# Recognition of a YokE-like PH domain by a nanobody

The starting design was a 121-residue nanobody modelled against the strands and adjoining loops of a YokE-like PH domain-containing protein from Haloferax sulfurifontis. All structures and binding effects were computed, not measured. Residues are numbered sequentially along each chain, without an antibody scheme.

Target: MPSEEVQFSTDETFKYGGDEYHVYVTNDRFILYMERGLVRSKDDVQSWNLENIEKTDFEERGTVRKKGVLRLEMSNNRAIDLKGGAEDTKTVYQNMMQFIQ

Starting design: QVQLVESGGGSVQAGGSLRLSCAASGYTSGILAVAWFRQAPGKGDERVAVILPVIGVINYADSVKGRFTISQDNAKNTVYLQMNSLKPEDTALYYCASVYSDDDSSEYENWGQGTQVTVSS

Backbone model:
């Protein structure tokens, strides 16, 4: 197997569970990373295997300053929602589609 | 499960250098992050440095920025902490921990026993 490498990442942050994260997508995983300095390590980084993502949905809201919601549905019937600017969130969605097909 | 073993601790005069090693064995392919922590007498744990090898992120505590460098050697499953310009306040038990991430988990799950660093003035 080739080494795990980042295929896509964001400079912008996205809201997940009340906190803001940068997104990294590798050939194997979908990763959320929040820089908190070194005060606490819990919830600084979270990841999900791409093979466990069954469905990806994207929704825009608003008319002028549009917001985006990206939903990833997991094989264990759980889902995660990422929220951000519509264009930024759409870009994440479009990049995700290349890895979950 | 992953096992972590620290080494490289010792005594050094202020201004000196030490290199700590955190060697990982067992199922290492799923490691998302490795961090160095330290515990000084009478203080709580402080996360000193962290590396997320896959995404290339490295972070340091403000107290060690510019003096400590975290790095890795994937062939040896080892993470290093190069400590330069050491100060007496760097005296602590240094230990490493790793994070595996499978759906919904981001907690440090594997901890080493620690290696003592003592910096004398």
């Amino acid at each position: 197997m080739p080494s795990e490498e980042v295929q896509f990442s964001t400079d912008e942050t996205f809201k997940y569970g009340g906190d803001e994260y940068h997104v990294y997508v590798t050939n194997d995983r979908f990763i959320l990373y929040m820089e908190r300095g070194l005060v606490r390590s819990k919830d600084d980084v979270q990841s999900w295997n791409l093979e466990n993502i069954e469905k990806t949905d994207f929704e825009e809201r608003g008319t002028v300053r549009k917001k985006g919601v990206l939903r990833l549905e997991m094989s264990n019937n759980r889902a995660i929602d990422l929220k951000g600017g519509a264009e930024d969130t759409k870009t994440v969605y479009q990049n995700m589609m290349q890895f979950i097909q | 499960q992953v096992q972590l073993v620290e080494s490289g601790g010792g005594s050094v005069q202020a201004g000196g250098s030490l290199r700590l090693s955190c060697a990982a064995s067992g199922y290492t392919s799923g490691i998302l992050a490795v961090a160095w922590f330290r515990q000084a007498p009478g203080k709580g744990d402080e996360r000193v440095a962290v590396i997320l090898p896959v995404i290339g992120v490295i972070n340091y505590a403000d107290s060690v920025k510019g003096r400590f460098t975290i790095s890795q050697d994937n062939a040896k499953n080892t993470v290093y902490l190069q400590m330069n310009s050491l100060k007496p306040e760097d005296t602590a038990l240094y230990y490493c921990a790793s994070v595996y991430s499978d759906d919904d988990s981001s907690e440090y799950e594997n901890w080493g026993q620690g290696t003592q660093v003592t910096v004398s003035s």

Binder Leu32 in CDR1 and Leu52, Ile55 and Val57 in CDR2 covered a hydrophobic patch formed by target Val6, Tyr24, Ile31, Tyr33 and Val45. CDR3 made mainly polar contacts, including hydrogen bonds from Ser101 to target Ser47 and from Ser106 to the target backbone. Framework Arg47 formed a salt bridge with target Asp44.

## Leucine 52 to serine, aspartate 103 to phenylalanine

Introducing leucine 52 to serine and aspartate 103 to phenylalanine decreased predicted affinity. Leu52 had rested against target Tyr33 and Val45, and Asp103 had hydrogen-bonded to target Asn52. No reliable pose emerged to show which loss mattered.

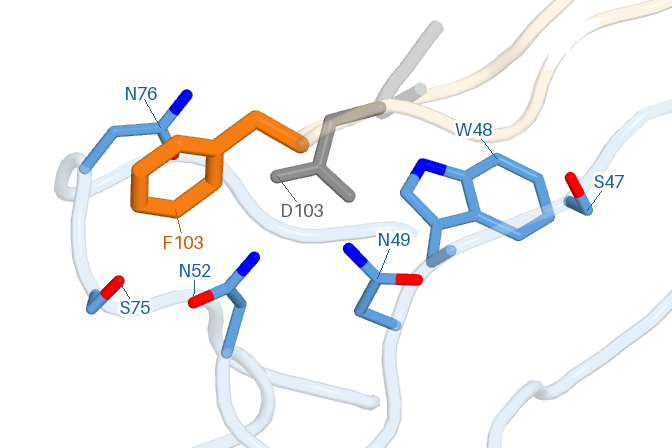
Aspartate 103 (old side chain, gray) to phenylalanine (new, orange), with target Trp48 and Asn52 (blue). Only one of the repeated predictions is pictured each time, with dashes for its possible hydrogen bonds; the discussion ignores those that don't recur across predictions.

## Aspartate 104 to glycine

With aspartate 104 to glycine, predicted binding rose, and this design became the parent sequence. A salt bridge to target Arg78 disappeared, but the backbones of binder Ser101, Asp103 and Gly104 gained hydrogen bonds to target Ser47. Glycine's small size and flexibility probably let the loop settle against the strand.

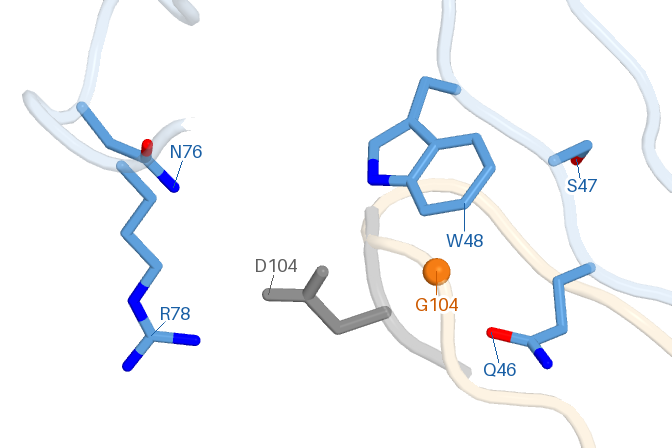
Aspartate 104 to glycine, with target Ser47 and Arg78.

## Glutamate 107 to arginine

Glutamate 107 to arginine left an equally good predicted binder, and the parent sequence was kept. Either residue only grazed target Lys42, which may explain why charge reversal was tolerated.

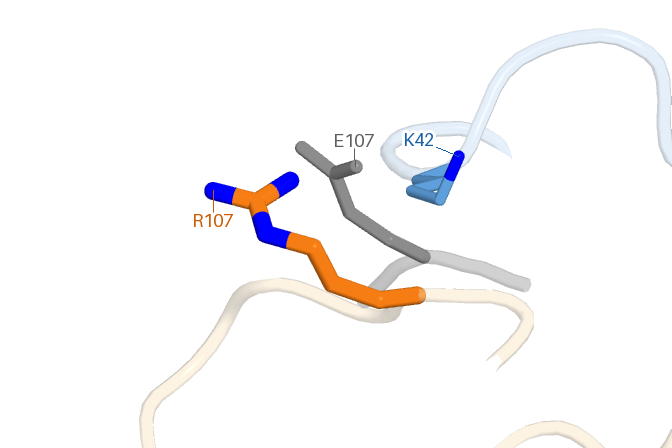
Glutamate 107 to arginine, with target Lys42.

## Glycine 30 to glutamate, serine 101 to asparagine

Scoring glycine 30 to glutamate with serine 101 to asparagine suggested unchanged binding, and neither was retained. Glu30 preserved the backbone hydrogen bond to target Arg29. Asn101 kept serine's bonds to target Ser47 and added contact there, without evident net benefit.

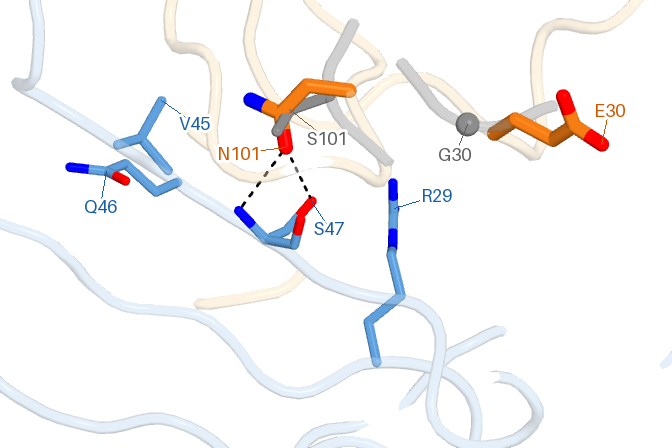
Glycine 30 to glutamate and serine 101 to asparagine, with target Arg29 and Ser47.

## Serine 101 to glutamine

Following serine 101 to glutamine, modelled binding was about the same, so serine stayed. The longer side chain merely brushed target Arg29 and Ser47. The contacts did not explain why losing the hydrogen bonds to Ser47 cost so little.

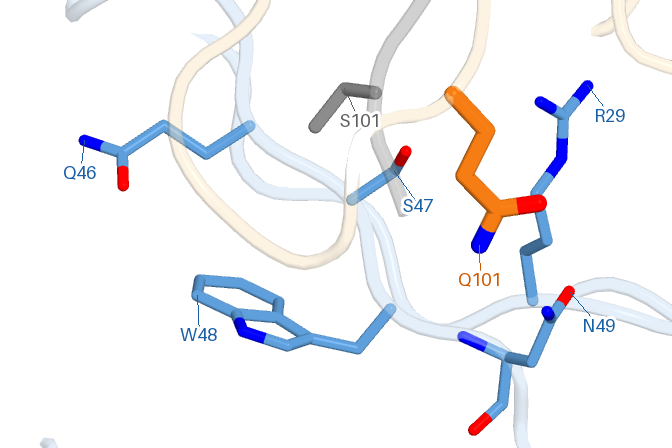
Serine 101 to glutamine, with target Arg29 and Ser47.

## Leucine 52 to phenylalanine, glycine 104 to alanine

Introducing leucine 52 to phenylalanine and glycine 104 to alanine lowered computed affinity. Both positions kept their partners, but binder Ser101 and Ser106 lost hydrogen bonds to the target backbone, despite gains nearby. Added bulk at either site may have disturbed the fit of CDR3.

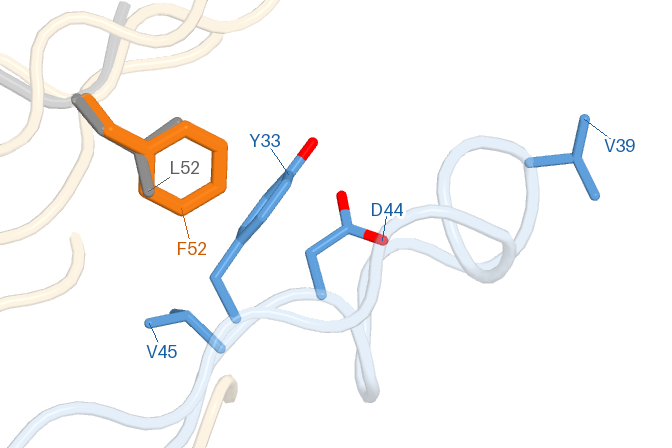
Leucine 52 to phenylalanine, with target Tyr33 and Val45.

## Valine 54 to tyrosine, tyrosine 108 to lysine

Given valine 54 to tyrosine and tyrosine 108 to lysine, predicted binding dropped. Tyr54 still met target Glu4 but no longer Thr26, while Lys108 lost tyrosine's faint contact with target Arg40. The pose shifted, and either mutation could have been responsible.

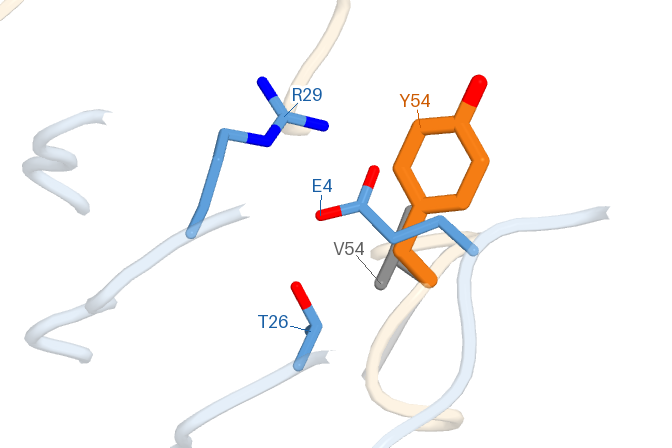
Valine 54 to tyrosine, with target Glu4 and Thr26.

## Leucine 32 to arginine, aspartate 102 to threonine

Leucine 32 to arginine with aspartate 102 to threonine left a far weaker predicted binder, lacking a dependable pose. Leu32 had lain against target Ile31 and Val45, whereas Asp102 had only skimmed the target. Charge on the hydrophobic patch was the likelier cause, though it was not isolated.

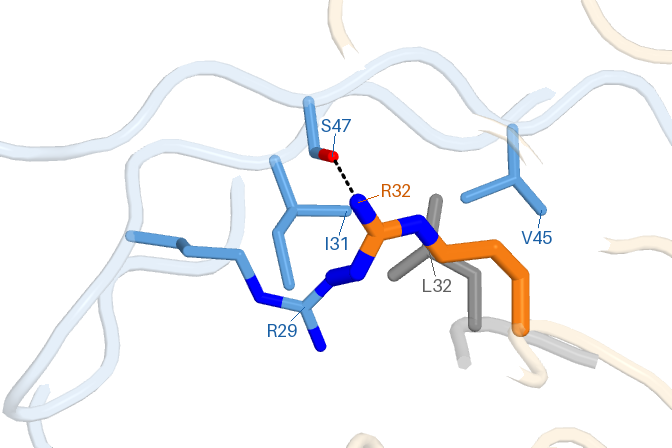
Leucine 32 to arginine, with target Ile31 and Val45.

## Glycine 30 to isoleucine, serine 101 to aspartate

Scoring glycine 30 to isoleucine with serine 101 to aspartate predicted poorer binding. The nanobody moved, and the hydrogen bonds from Gly30 to target Arg29 and from Ser101 to target Ser47 gave way to marginal contacts. Either loss could have contributed.

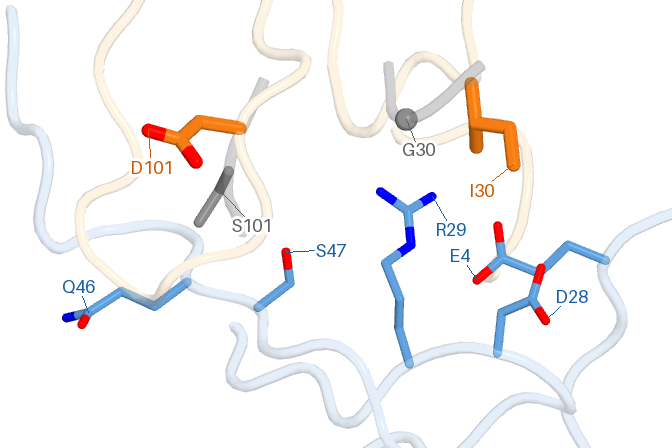
Glycine 30 to isoleucine and serine 101 to aspartate, with target Arg29 and Ser47.

## Serine 106 to threonine

After serine 106 to threonine, the complex showed essentially unchanged computed binding, and the mutation was not kept. Hydrogen bonds to the backbone of target Lys42 and Val45 faded to light contact, suggesting that they contributed little.

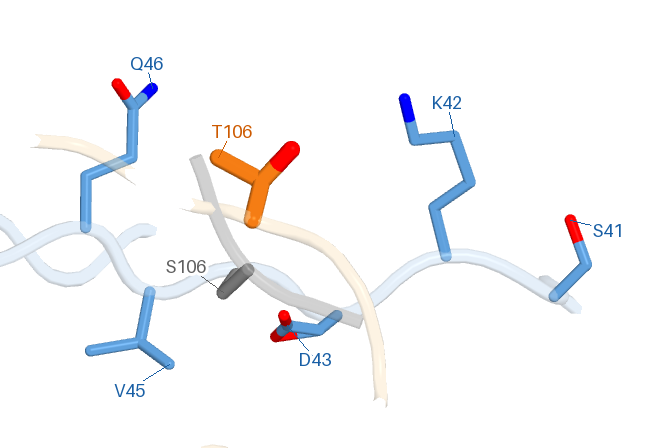
Serine 106 to threonine, with target Lys42 and Val45.

## Valine 54 to aspartate

Introducing valine 54 to aspartate decreased predicted affinity. Valine had fitted against target Glu4 and Thr26. Aspartate gained a salt bridge to target Arg29 but brought like charge close to Glu4. That repulsion, with contacts lost at binder Gly30, Ile55 and Ser101, plausibly outweighed the gain.

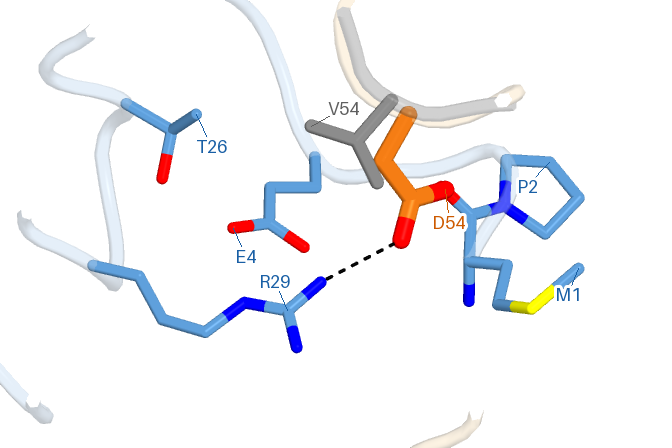
Valine 54 to aspartate, with target Glu4, Thr26 and Arg29.

## Leucine 52 to valine, isoleucine 58 to threonine

With leucine 52 to valine and isoleucine 58 to threonine, modelled binding rose, and both entered the parent sequence. Val52 held target Val45 but drew back from Tyr33, which binder Thr58 now grazed. Binder Leu32 and Ser101 gained contact with target Gln46. A smaller residue at 52 may have allowed closer seating, but neither mutation was tested alone.

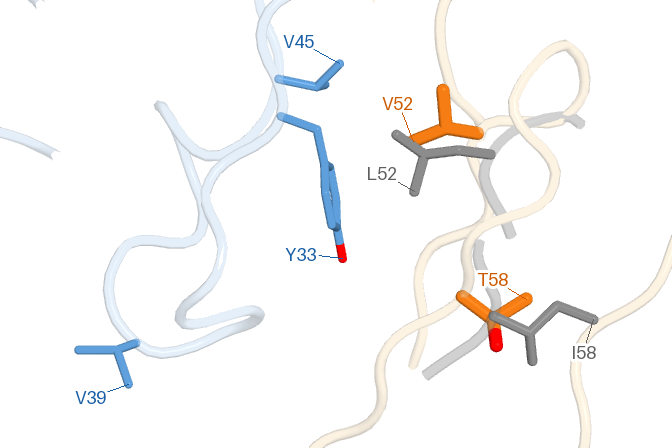
Leucine 52 to valine and isoleucine 58 to threonine, with target Tyr33 and Val45.

## Serine 101 to aspartate

Serine 101 to aspartate, this time alone, left a weaker predicted binder. Asp101 formed a salt bridge with target Arg29 and still bonded to the side chain of target Ser47. However, backbone hydrogen bonds from binder positions 101 and 103 to Ser47 vanished, and these probably mattered more than the new charge pair.

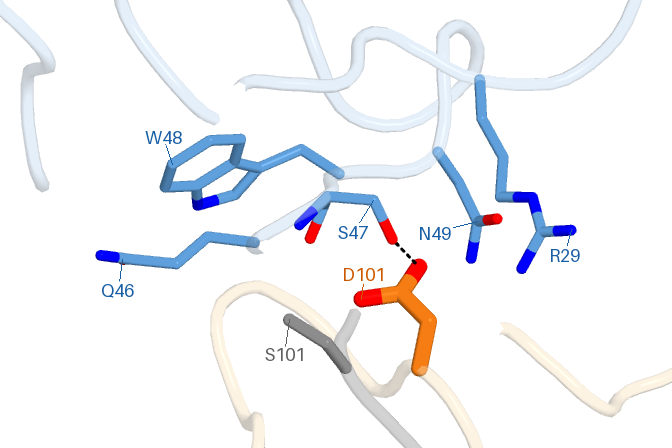
Serine 101 to aspartate, with target Arg29 and Ser47.

## Glycine 104 to serine

Following glycine 104 to serine, the modelled complex showed impaired binding. Ser104 leaned on target Trp48, but both it and binder Ser101 lacked the former hydrogen bonds to target Ser47. Even a small side chain seemed to hinder the loop's approach.

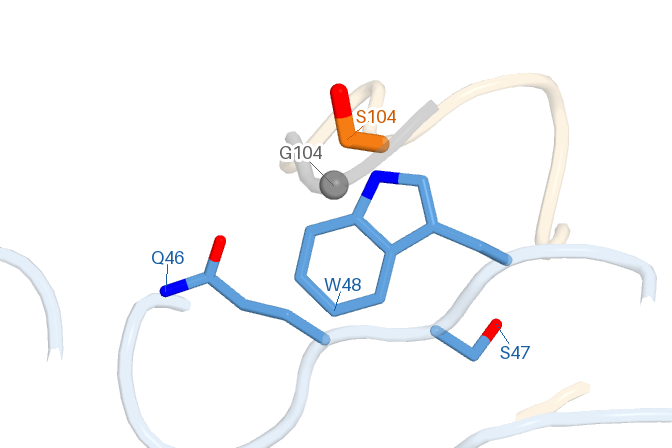
Glycine 104 to serine, with target Ser47 and Trp48.

## Valine 57 to lysine

Introducing valine 57 to lysine increased predicted affinity, and the mutation was carried forward. Lys57 preserved contact with target Tyr33 and added a salt bridge to target Glu35. Lysine probably suited this edge of the patch because its hydrocarbon stem could cover the ring while its charged tip reached the carboxylate.

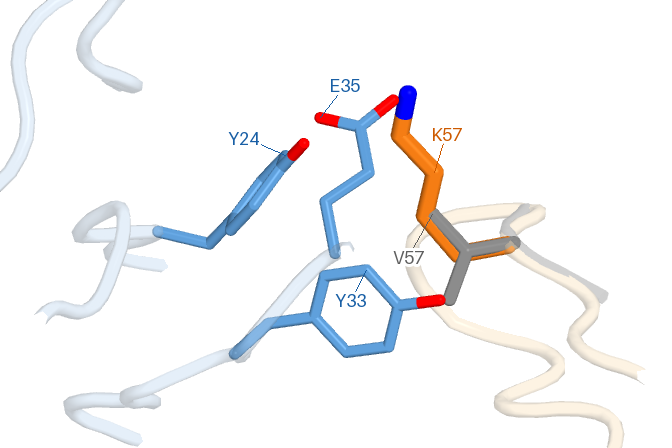
Valine 57 to lysine, with target Tyr33 and Glu35.

## Isoleucine 55 to leucine, valine 99 to leucine

Given isoleucine 55 to leucine and valine 99 to leucine, computed binding rose, and both joined the parent sequence. Leu55 exchanged target Val6 for Ile31 while staying against Tyr24 and Tyr33. Leu99 just reached target Val45, where valine had made no lasting contact. Either could have improved the hydrophobic fit.

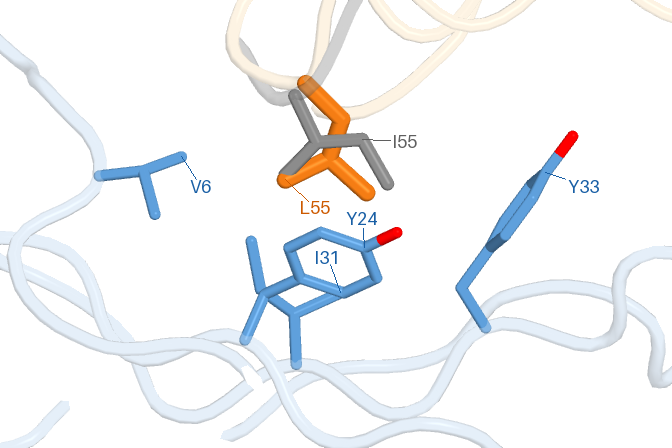
Isoleucine 55 to leucine, with target Val6, Tyr24, Ile31 and Tyr33.

## Leucine 32 to glutamine

Leucine 32 to glutamine left a far weaker predicted binder. Leucine had contacted target Arg29, Ile31, Val45, Gln46 and Ser47. Glutamine hydrogen-bonded to target Val45 and Ser47 but lost Arg29 and Ile31. Those bonds apparently could not repay the lost packing and the cost of stripping water from an amide.

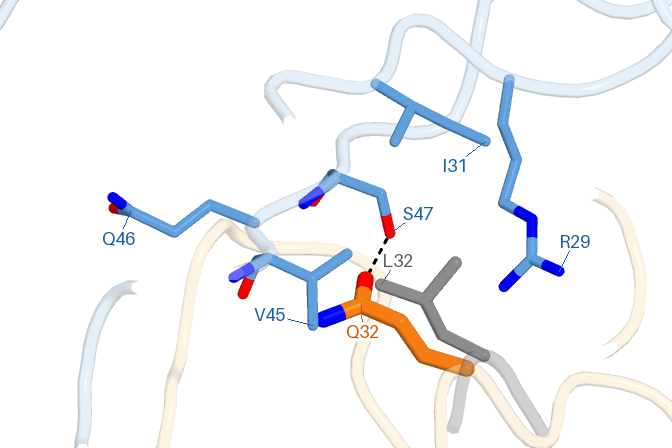
Leucine 32 to glutamine, with target Ile31, Val45 and Ser47.

## Isoleucine 31 to glutamate

Scoring isoleucine 31 to glutamate in the binder predicted little change in binding, so the parent sequence stood. A backbone hydrogen bond to target Arg29 gave way to glancing contact, with no salt bridge despite the opposite charges.

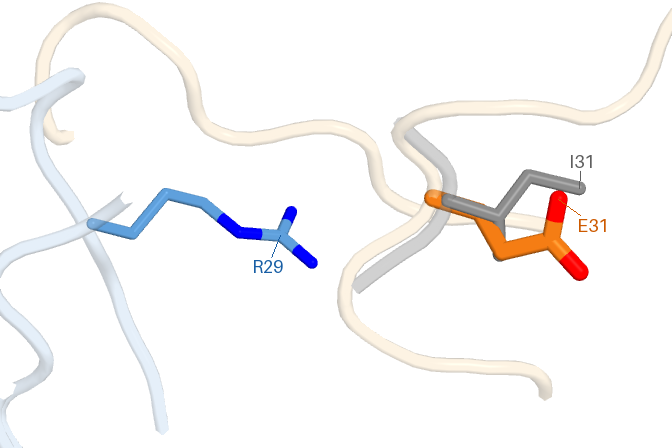
Binder isoleucine 31 to glutamate, with target Arg29.

## The final design

The best design combined leucine 52 to valine, isoleucine 55 to leucine, valine 57 to lysine, isoleucine 58 to threonine, valine 99 to leucine and aspartate 104 to glycine. Its predicted binding was far better than that of the starting design, and its interface was modelled with confidence.

Final design: QVQLVESGGGSVQAGGSLRLSCAASGYTSGILAVAWFRQAPGKGDERVAVIVPVLGKTNYADSVKGRFTISQDNAKNTVYLQMNSLKPEDTALYYCASLYSDDGSSEYENWGQGTQVTVSS

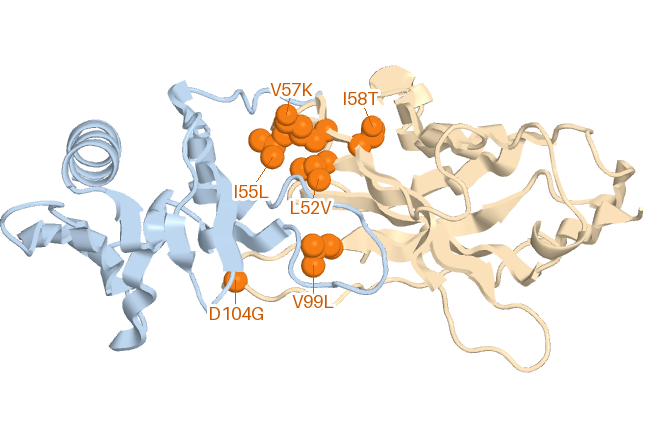
The final complex, with the target pale blue, the binder pale orange and the mutated side chains as orange spheres.

## What the target wants from a binder

The predictions favored aliphatic side chains over target Tyr24, Ile31, Tyr33 and Val45. Binder Leu32 appeared most important, since both designs replacing it fared far worse. Val52 and Leu55 completed this cover, although each arrived with a second mutation. At the margins, valine was preferred at binder position 54 beside target Glu4, and lysine at 57 beside target Glu35.

In CDR3, the predictions favored backbone hydrogen bonding to target Ser47, with glycine at binder position 104 and a neutral polar residue at 101. Binder positions 31, 106 and 107 tolerated the mutations tried. The models argued against polar or charged residues at 32, aspartate at 54 or 101, and side chains at 104. Less certainly, they disfavored serine or phenylalanine at 52. A new salt bridge was not enough when it came at the expense of the backbone bonds to target Ser47.